A histidine on one strand of the target, the preprotein translocase subunit SecB from Cytophagales, marks the spot where both a helix and a strand of a 74-residue minibinder come to rest. The binder's first strand runs alongside this target strand, paired backbone to backbone. All structures and changes in binding described here are computed, and none has been checked by measurement.

Target sequence: MNVIPDKIQIVDVELLEFSFNRVGETNSSIKQVPSLEIGMHHELSKEDRILKFVFDGKLELKNEAQDILCKCNFKCSFVLKVENLDDFKREDGETIKFDPIIGLTCTGITYSTLRGIVFSKLLGTPLEHYMLPVIDPKSLMR

Starting binder: DEELKKEVDEAAEEFKKEAEELEEEVKDKPDVVLYESRIIIQPTPDGILIIEFFMYLDDDGEADYSNFVFYQPR

The two are predicted to dock like this:
Amino acid sequence: MNVIPDKIQIVDVELLEFSFNRVGETNSSIKQVPSLEIGMHHELSKEDRILKFVFDGKLELKNEAQDILCKCNFKCSFVLKVENLDDFKREDGETIKFDPIIGLTCTGITYSTLRGIVFSKLLGTPLEHYMLPVIDPKSLMR
Amino acid sequence: DEELKKEVDEAAEEFKKEAEELEEEVKDKPDVVLYESRIIIQPTPDGILIIEFFMYLDDDGEADYSNFVFYQPR
């Protein structure tokens, strides 16, 4: 089944949490990359043709002694409407399943949007210009 | 080794606890399919450690869990 871009709409985006804390001294010449923990869950509502995504994440930059220099926490939700969601539905008499391509596509859309949001919120901090890494959507939706 | 395994086991247990809370929130909603995942990306001196956790809950109410640990050299 093919995904049709004109049938997918991002109908809500909400930044539920964003905090940045500078705990230690950072050196402007440091080329270190922070560690990232990112969680995702999504719910597919069959009747409303809606996918809801919630991402939460944490960035930590540490020195070689493992002291935390700065931390960032974020949480963001997305609501997507898929007008042709029923096209991805398969019925086997007793169960209803969805072709994973629609979930994978929407995960890619929302994660890419999240990358931009986090990038913008980190401007003016020691982590400015950090970008969430490119991640295969299957790493978020196995 | 043992310290890495302990860290992975602790993270897996925390992930399962969070996933069980979400399962309780949606178990009475028959029209909802739930996926949950978590990925940890940690730089190391010789590469990148990646730990992934997954949970899928279908409308039959069974939750499937899995996890993966990868090392990527620099």
């Amino acid at each position: 089944m093919n995904v049709i871009p004109d049938k997918i709409q991002i109908v809500d985006v909400e930044l539920l949490e964003f905090s940045f804390n500078r705990v230690g001294e950072t050196n402007s010449s440091i080329k270190q990359v922070p560690s990232l923990e990112i969680g995702m869950h999504h719910e597919l509502s069959k009747e409303d043709r809606i996918l809801k995504f919630v991402f939460d994440g944490k960035l930590e930059l540490k020195n070689e002694a493992q002291d935390i220099l700065c931390k960032c926490n974020f949480k963001c939700s997305f609501v997507l409407k898929v007008e042709n969601l029923d096209d991805f539905k398969r019925e086997d008499g007793e169960t209803i399943k969805f072709d994973p391509i629609i979930g994978l596509t929407c995960t890619g859309i929302t994660y890419s949007t999240l990358r931009g949001i986090v990038f913008s919120k980190l401007l003016g901090t020691p982590l400015e210009h950090y970008m969430l890494p490119v991640i295969d959507p299957k790493s978020l939706m196995r | 080794d043992e310290e890495l395994k302990k860290e992975v086991d602790e993270a897996a247990e925390e992930f399962k606890k969070e996933a069980e809370e979400l399962e309780e929130e949606v178990k009475d909603k028959p029209d909802v399919v739930l996926y949950e995942s978590r990925i940890i990306i940690q730089p190391t001196p010789d590469g990148i450690l990646i730990i992934e956790f997954f949970m899928y809950l279908d409308d039959d109410g069974e939750a499937d869990y899995s996890n993966f640990v990868f090392y990527q050299p620099r």

Each mutant is compared with its parent, the best design so far. All mutations are in the binder.

## Mutant 1: Y35G

Binder Tyr35, in the first strand, pairs its backbone with target His42 and lies against His42 and Met141. Should Y35G be avoided?

Result: No, it boosts predicted binding, and this mutant becomes the parent. Gly35 keeps the pairing and adds a backbone hydrogen bond to target His42, while binder Asp59 switches its salt bridge from target Lys46 to Lys97. Removing the ring may let the strands settle together more comfortably.

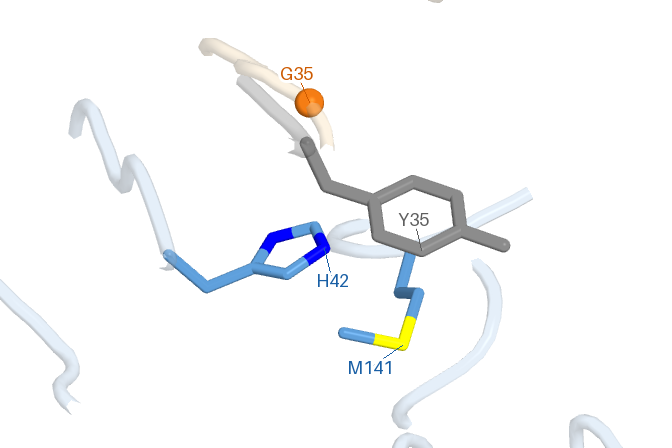
Y35G beside target His42 and Met141, with the old side chain gray, the new residue orange and the target's residues blue. In every panel, a dashed line is a polar contact in that particular model; the text goes by what most predictions agree on, which may be fewer bonds.

## Mutant 2: E36D

Next along the strand, binder Glu36 rests against target His41. Would the E36D mutant outcompete the parent for the target?

Result: No, it is predicted to lose by a wide margin. No reliable bound arrangement emerges. Aspartate keeps the charge, so its shorter reach or poorer fit to strands may be responsible.

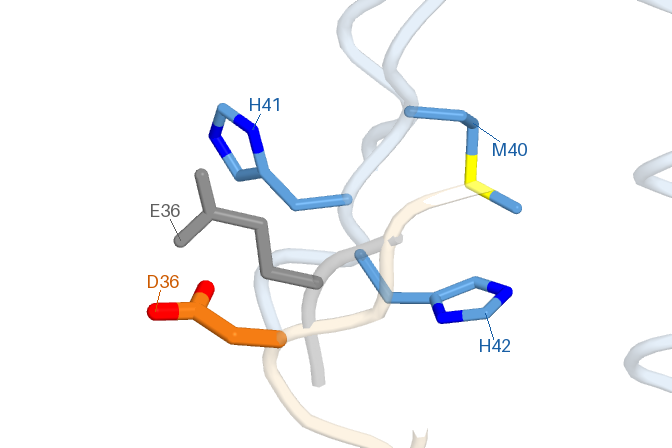
E36D with target Met40, His41 and His42.

## Mutant 3: R38L

Binder Arg38 lies over target Glu37 and Gly39 and forms salt bridges with Glu37 and Asp56. Does R38L leave the binder's affinity intact?

Result: No, predicted affinity drops sharply. Leu38 only grazes target Glu37, Ile38 and Gly39, and the salt bridges are gone. This acidic patch probably calls for a long, positively charged side chain.

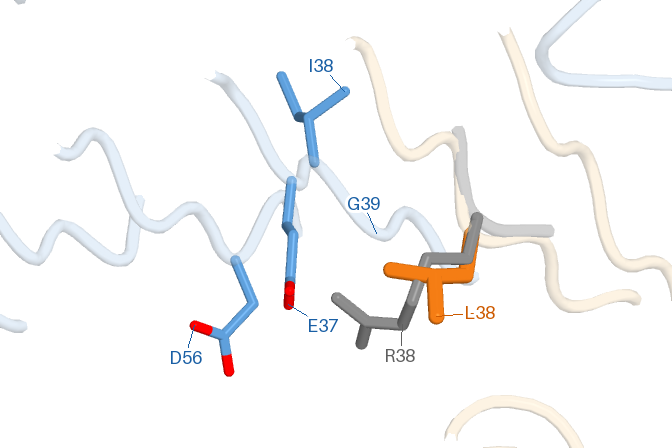
R38L with target Glu37, Ile38, Gly39 and Asp56.

## Mutant 4: I40N

Binder Ile40, also in the first strand, leans on target Glu37. Does I40N make this a weaker binder?

Result: Yes, a far weaker one by prediction, with no dependable placement on the target. Isoleucine may cover the nonpolar stem of the glutamate and stiffen its own strand, jobs for which the small, polar asparagine is poorly suited.

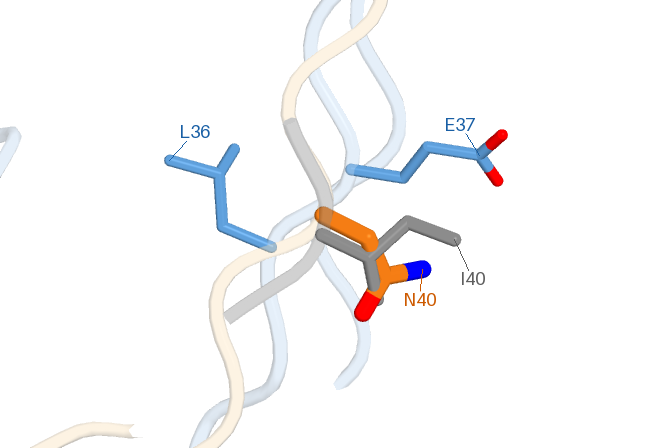
I40N near target Leu36 and Glu37.

## Mutant 5: I40V and P43A

Binder Ile40 touches target Glu37, while binder Pro43, toward the strand's end, sits against target Val33, Pro34 and Ser35. What effect do I40V and P43A together have on affinity?

Result: Computed affinity decreases greatly, and the mutant's position on the target is uncertain. Both mutations trim nonpolar surface, which may loosen this end of the strand, but their shares cannot be separated.

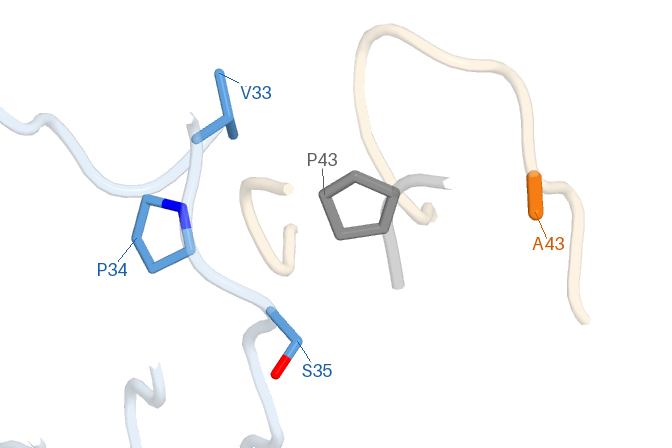
P43A, overlaid on the parent's pose, with target Val33, Pro34 and Ser35.

## Mutant 6: V33N

In the parent, binder Val33 lies early in the first strand and only brushes target His42 and Glu43. Should V33N be avoided?

Result: Yes, predicted binding falls steeply, and no convincing complex forms. Such light contacts do not explain the loss. Perhaps a nonpolar residue here helps the binder hold its own shape.

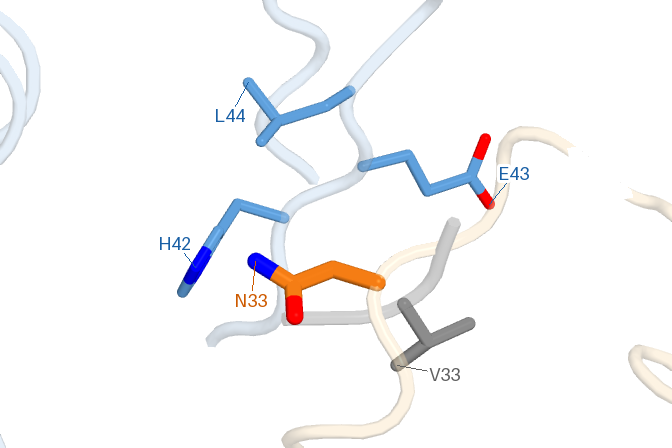
V33N near target His42, Glu43 and Leu44.

## Mutant 7: I40R and F54W

Binder Ile40 meets target Glu37, and binder Phe54, in the second strand, covers the target's last residues, Ser139 through Arg142. Would a mutant carrying I40R and F54W outcompete the parent?

Result: No, it is expected to lose heavily. Its docking is too uncertain to show whether the new arginine reaches target Glu37. Lost nonpolar packing at binder position 40, crowding by the larger ring at 54, or both could be the cause.

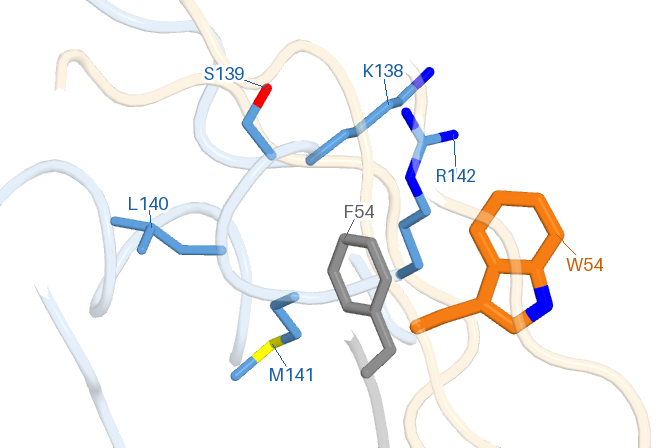
F54W, overlaid on the parent's pose, with target Lys138 through Arg142.

## Mutant 8: D31L and F54M

Binder Asp31, at the start of the first strand, skims target Ser45, while binder Phe54 lies across target Ser139 through Arg142. Do D31L and F54M leave affinity intact?

Result: No, modelled affinity drops. Leu31 reaches target Glu43, and Met54 keeps the ring's partners. Other contacts form, but binder Phe68 leaves target Arg142 and binder Asp59 loses its salt bridge to target Lys97. Flexible methionine may be a poor substitute for a flat ring, though either mutation could be responsible.

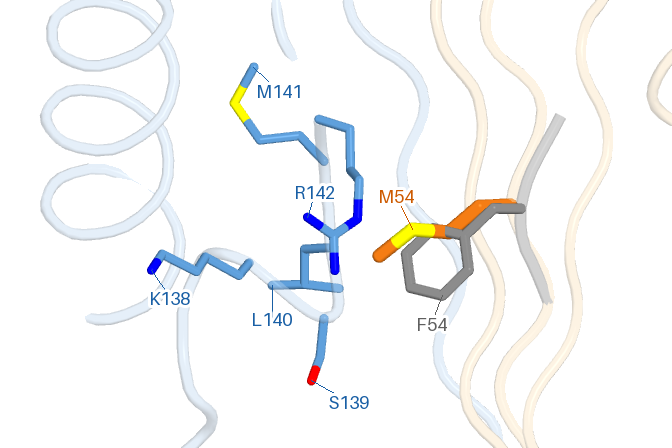
F54M against target Lys138 through Arg142.

## Mutant 9: E52L

Binder Glu52, in the second strand, hydrogen-bonds to target Ser139 and forms a salt bridge with target Arg142. Does E52L weaken the binder?

Result: Yes, it is predicted to be much weaker, and no trustworthy binding mode is found. A leucine side chain can make neither polar interaction, which probably leaves the end of the target chain less well held.

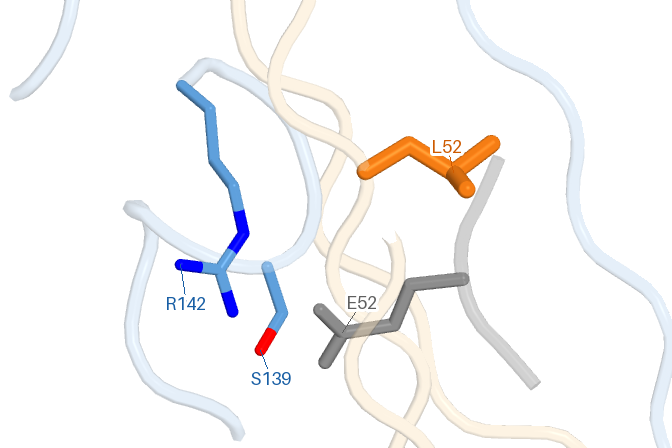
E52L, overlaid on the parent's pose, with target Ser139 and Arg142.

## Mutant 10: R38P

Binder Arg38 bridges to target Glu37 and Asp56 from the middle of the paired strand. How does R38P affect affinity?

Result: Predicted affinity decreases severely, leaving no well-defined complex. Proline removes the charge, as leucine did. It also lacks a backbone amide hydrogen and probably distorts the strand.

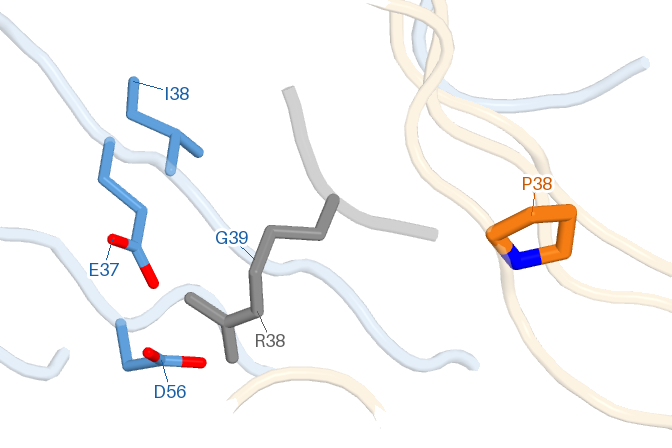
R38P, overlaid on the parent's pose, with target Glu37, Ile38, Gly39 and Asp56.

## Mutant 11: I40W

Binder Ile40 presents a branched, nonpolar side chain to target Glu37. Should I40W be avoided?

Result: Yes, predicted binding drops, though less than with asparagine. Trp40 still rests on target Glu37, while neighboring binder Ile39 shifts its packing from target Ile38 to Ser139 and Leu140. A large, mostly nonpolar ring seems to fill part of isoleucine's role without matching its shape.

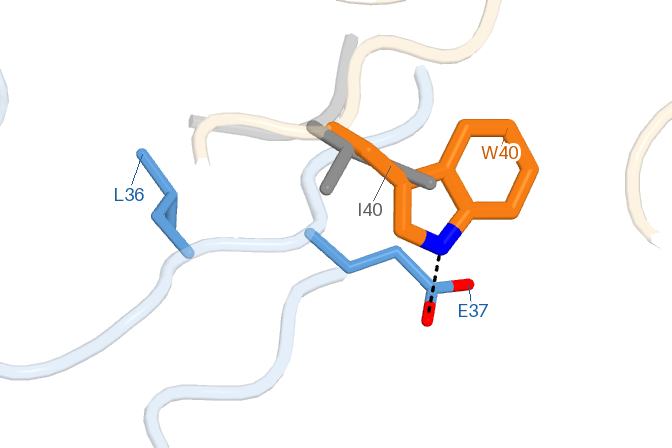
I40W near target Leu36 and Glu37.

## Mutant 12: F54L and F68L

Binder Phe54 spans target Ser139 through Arg142, and binder Phe68, in the third strand, also meets that arginine. Would a mutant with F54L and F68L outcompete the parent?

Result: No, it is predicted to lose. Leu54 retains only target Leu140 and Arg142, and Leu68 makes no lasting contact with the target. The rings probably offer reach and flat surface that leucine lacks, although neither mutation is tested alone.

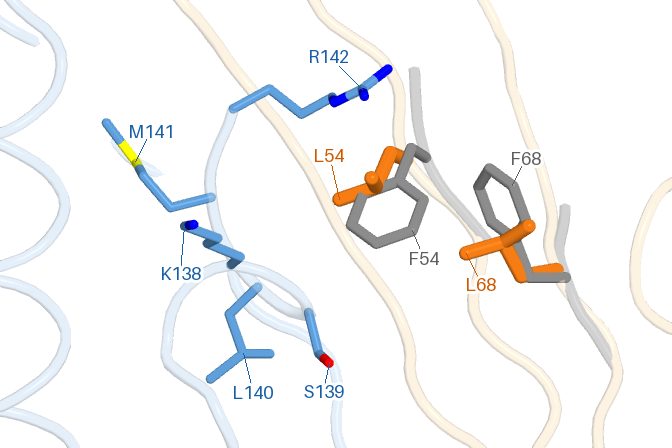
F54L and F68L with target Lys138 through Arg142.

## Mutant 13: I40T and I41N

Binder Ile40 contacts target Glu37, and binder Ile41 both pairs with and nestles against target Leu36. Is affinity preserved after I40T and I41N?

Result: No, computed affinity plunges, and the binder cannot be placed with any certainty. Adjacent polar side chains probably strip away the packing that supports this stretch of strand. The loss cannot be assigned to either alone.

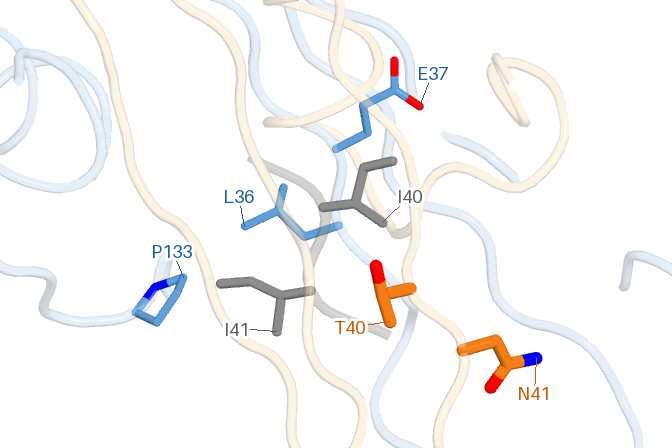
I40T and I41N, overlaid on the parent's pose, with target Leu36, Glu37 and Pro133.

## Mutant 14: I39L

Binder Ile39 pairs its backbone with target Ile38 and also presses against that residue. Does I39L make a weaker binder?

Result: Not weaker; it is predicted to be stronger, and I39L joins Y35G in the parent. Leu39 keeps the pairing and now meets target Ile135, Ser139 and Leu140, while binder Leu34 regains contact with target His41. Branching farther from the backbone may fit the nonpolar surface around the target's short final helix better.

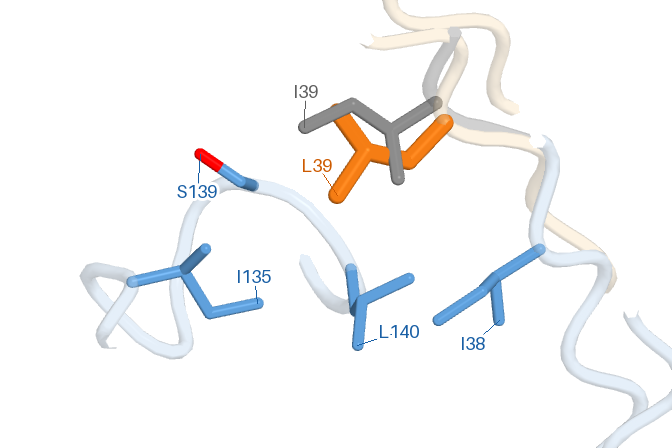
I39L among target Ile38, Ile135, Ser139 and Leu140.

## Mutant 15: E52I

In the new parent, binder Glu52 still has its hydrogen bond to target Ser139 and its salt bridge to Arg142. What does E52I do to affinity?

Result: Modelled affinity decreases greatly. The binder shifts, Ile52 makes only glancing contact with target Leu104, and binder Leu39 loses target Ser139 and Leu140. Together with E52L, this suggests that the glutamate's polar interactions help position the binder.

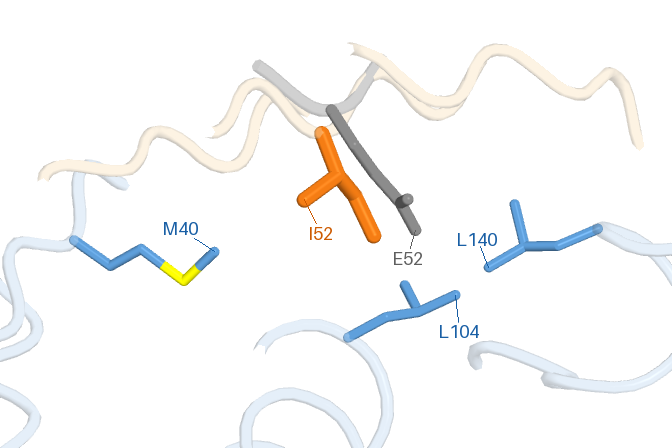
E52I, with the parent overlaid on the mutant's pose, near target Met40, Leu104 and Leu140.

## Mutant 16: D31N and V33L

In this parent, binder Asp31 pairs its backbone with target Lys46 and sits near the like charge of target Glu47. Binder Val33 pairs with target Leu44. Should the combination of D31N and V33L be avoided?

Result: No, it boosts predicted binding, and both mutations are carried forward. Asn31 hydrogen-bonds to target Glu43 and touches Ser45, while Leu33 rests on target His41. The local pairing shifts, so binder Val32 now partners target Leu44 and binder Leu34 partners target His42. Relief of charge repulsion and the new packing may each contribute.

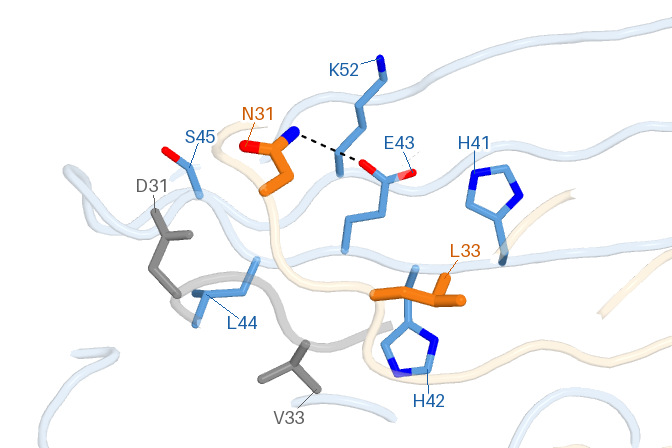
D31N and V33L, with the parent overlaid on the mutant's pose, beside target His41 through Ser45 and Lys52.

## Mutant 17: P30D

Binder Pro30, in the loop before the first strand, has only faint contact with target Leu44 and Lys46. Would the P30D mutant outcompete the parent?

Result: Yes, it is predicted to, and it becomes the parent. Asp30 lies against target Lys46, binder Asn31 hydrogen-bonds to that lysine's backbone, and binder Val26 reaches target Glu43. A more flexible loop and a negative charge near the lysine may both help, although Asp30 shows no salt bridge.

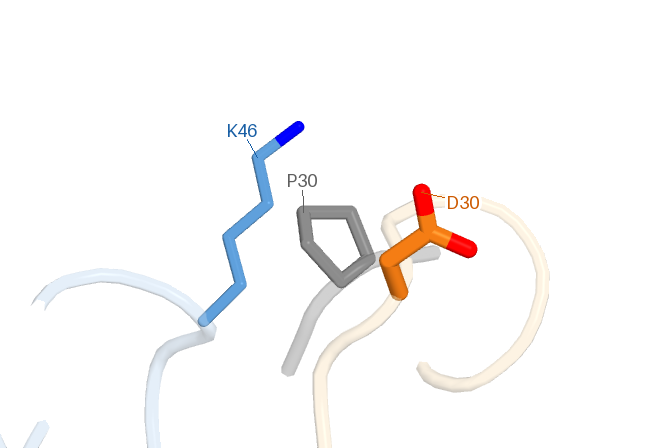
P30D beside target Lys46.

## Mutant 18: V32E and L57P

Binder Val32 pairs with target Leu44, and binder Leu57, in the second strand, just grazes target Thr95 and Lys97. Do V32E and L57P leave affinity intact?

Result: Yes, predicted affinity is about the same, and the parent is retained. Glu32 keeps the pairing and adds contact with target Ile96, while Pro57 only skims target Thr95. Binder Asp59 trades its salt bridge with target Lys97 for hydrogen bonds to Thr95, so gains and losses may cancel.

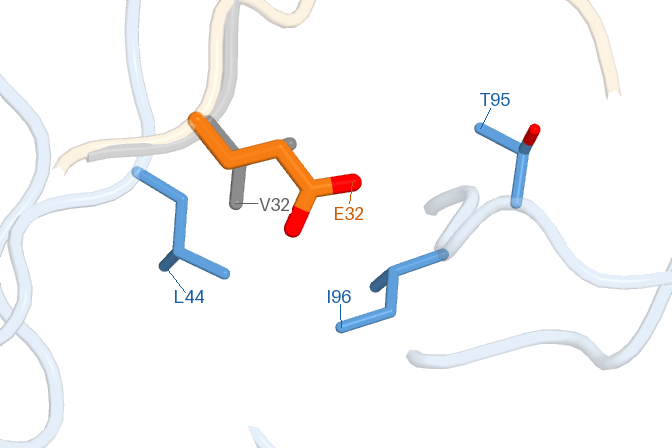
V32E with target Leu44, Thr95 and Ile96.

## What this target wants

The best design overall is mutant 17, which carries P30D, D31N, V33L, Y35G and I39L and is predicted to bind far better than the starting binder.

Final binder: DEELKKEVDEAAEEFKKEAEELEEEVKDKDNVLLGESRLIIQPTPDGILIIEFFMYLDDDGEADYSNFVFYQPR

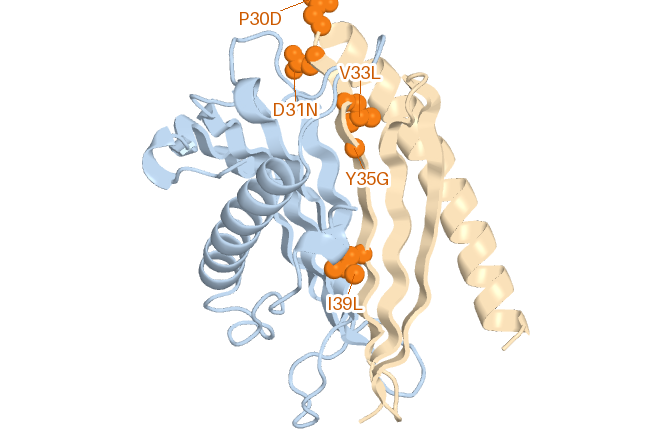
The final complex, with the target pale blue, the binder pale orange and the side chains that differ from the start as orange spheres.

The predictions favor a binder strand that pairs with target Leu36 through Leu44, here through the backbones of binder positions 32, 34, 35, 37, 39 and 41. Along it, they favor glycine over tyrosine at 35, glutamate over aspartate at 36 beside target His41, and arginine at 38 facing target Glu37 and Asp56. Leucine suits 39, where it reaches the target's final helix, and isoleucine suits 40. Binder Ile41 and Pro43 also look worth keeping, though each is changed only alongside another mutation.

At the end of the target chain, the predictions favor binder Glu52 for polar contact with target Ser139 and, on the evidence of double mutants, phenylalanines at binder positions 54 and 68. Near target His41 through Lys46, they favor binder Asp30 and the combination of Asn31 and Leu33.

They disfavor leucine or proline at binder position 38, nonpolar replacements at 52, asparagine at 33 or 40, and tryptophan at 40.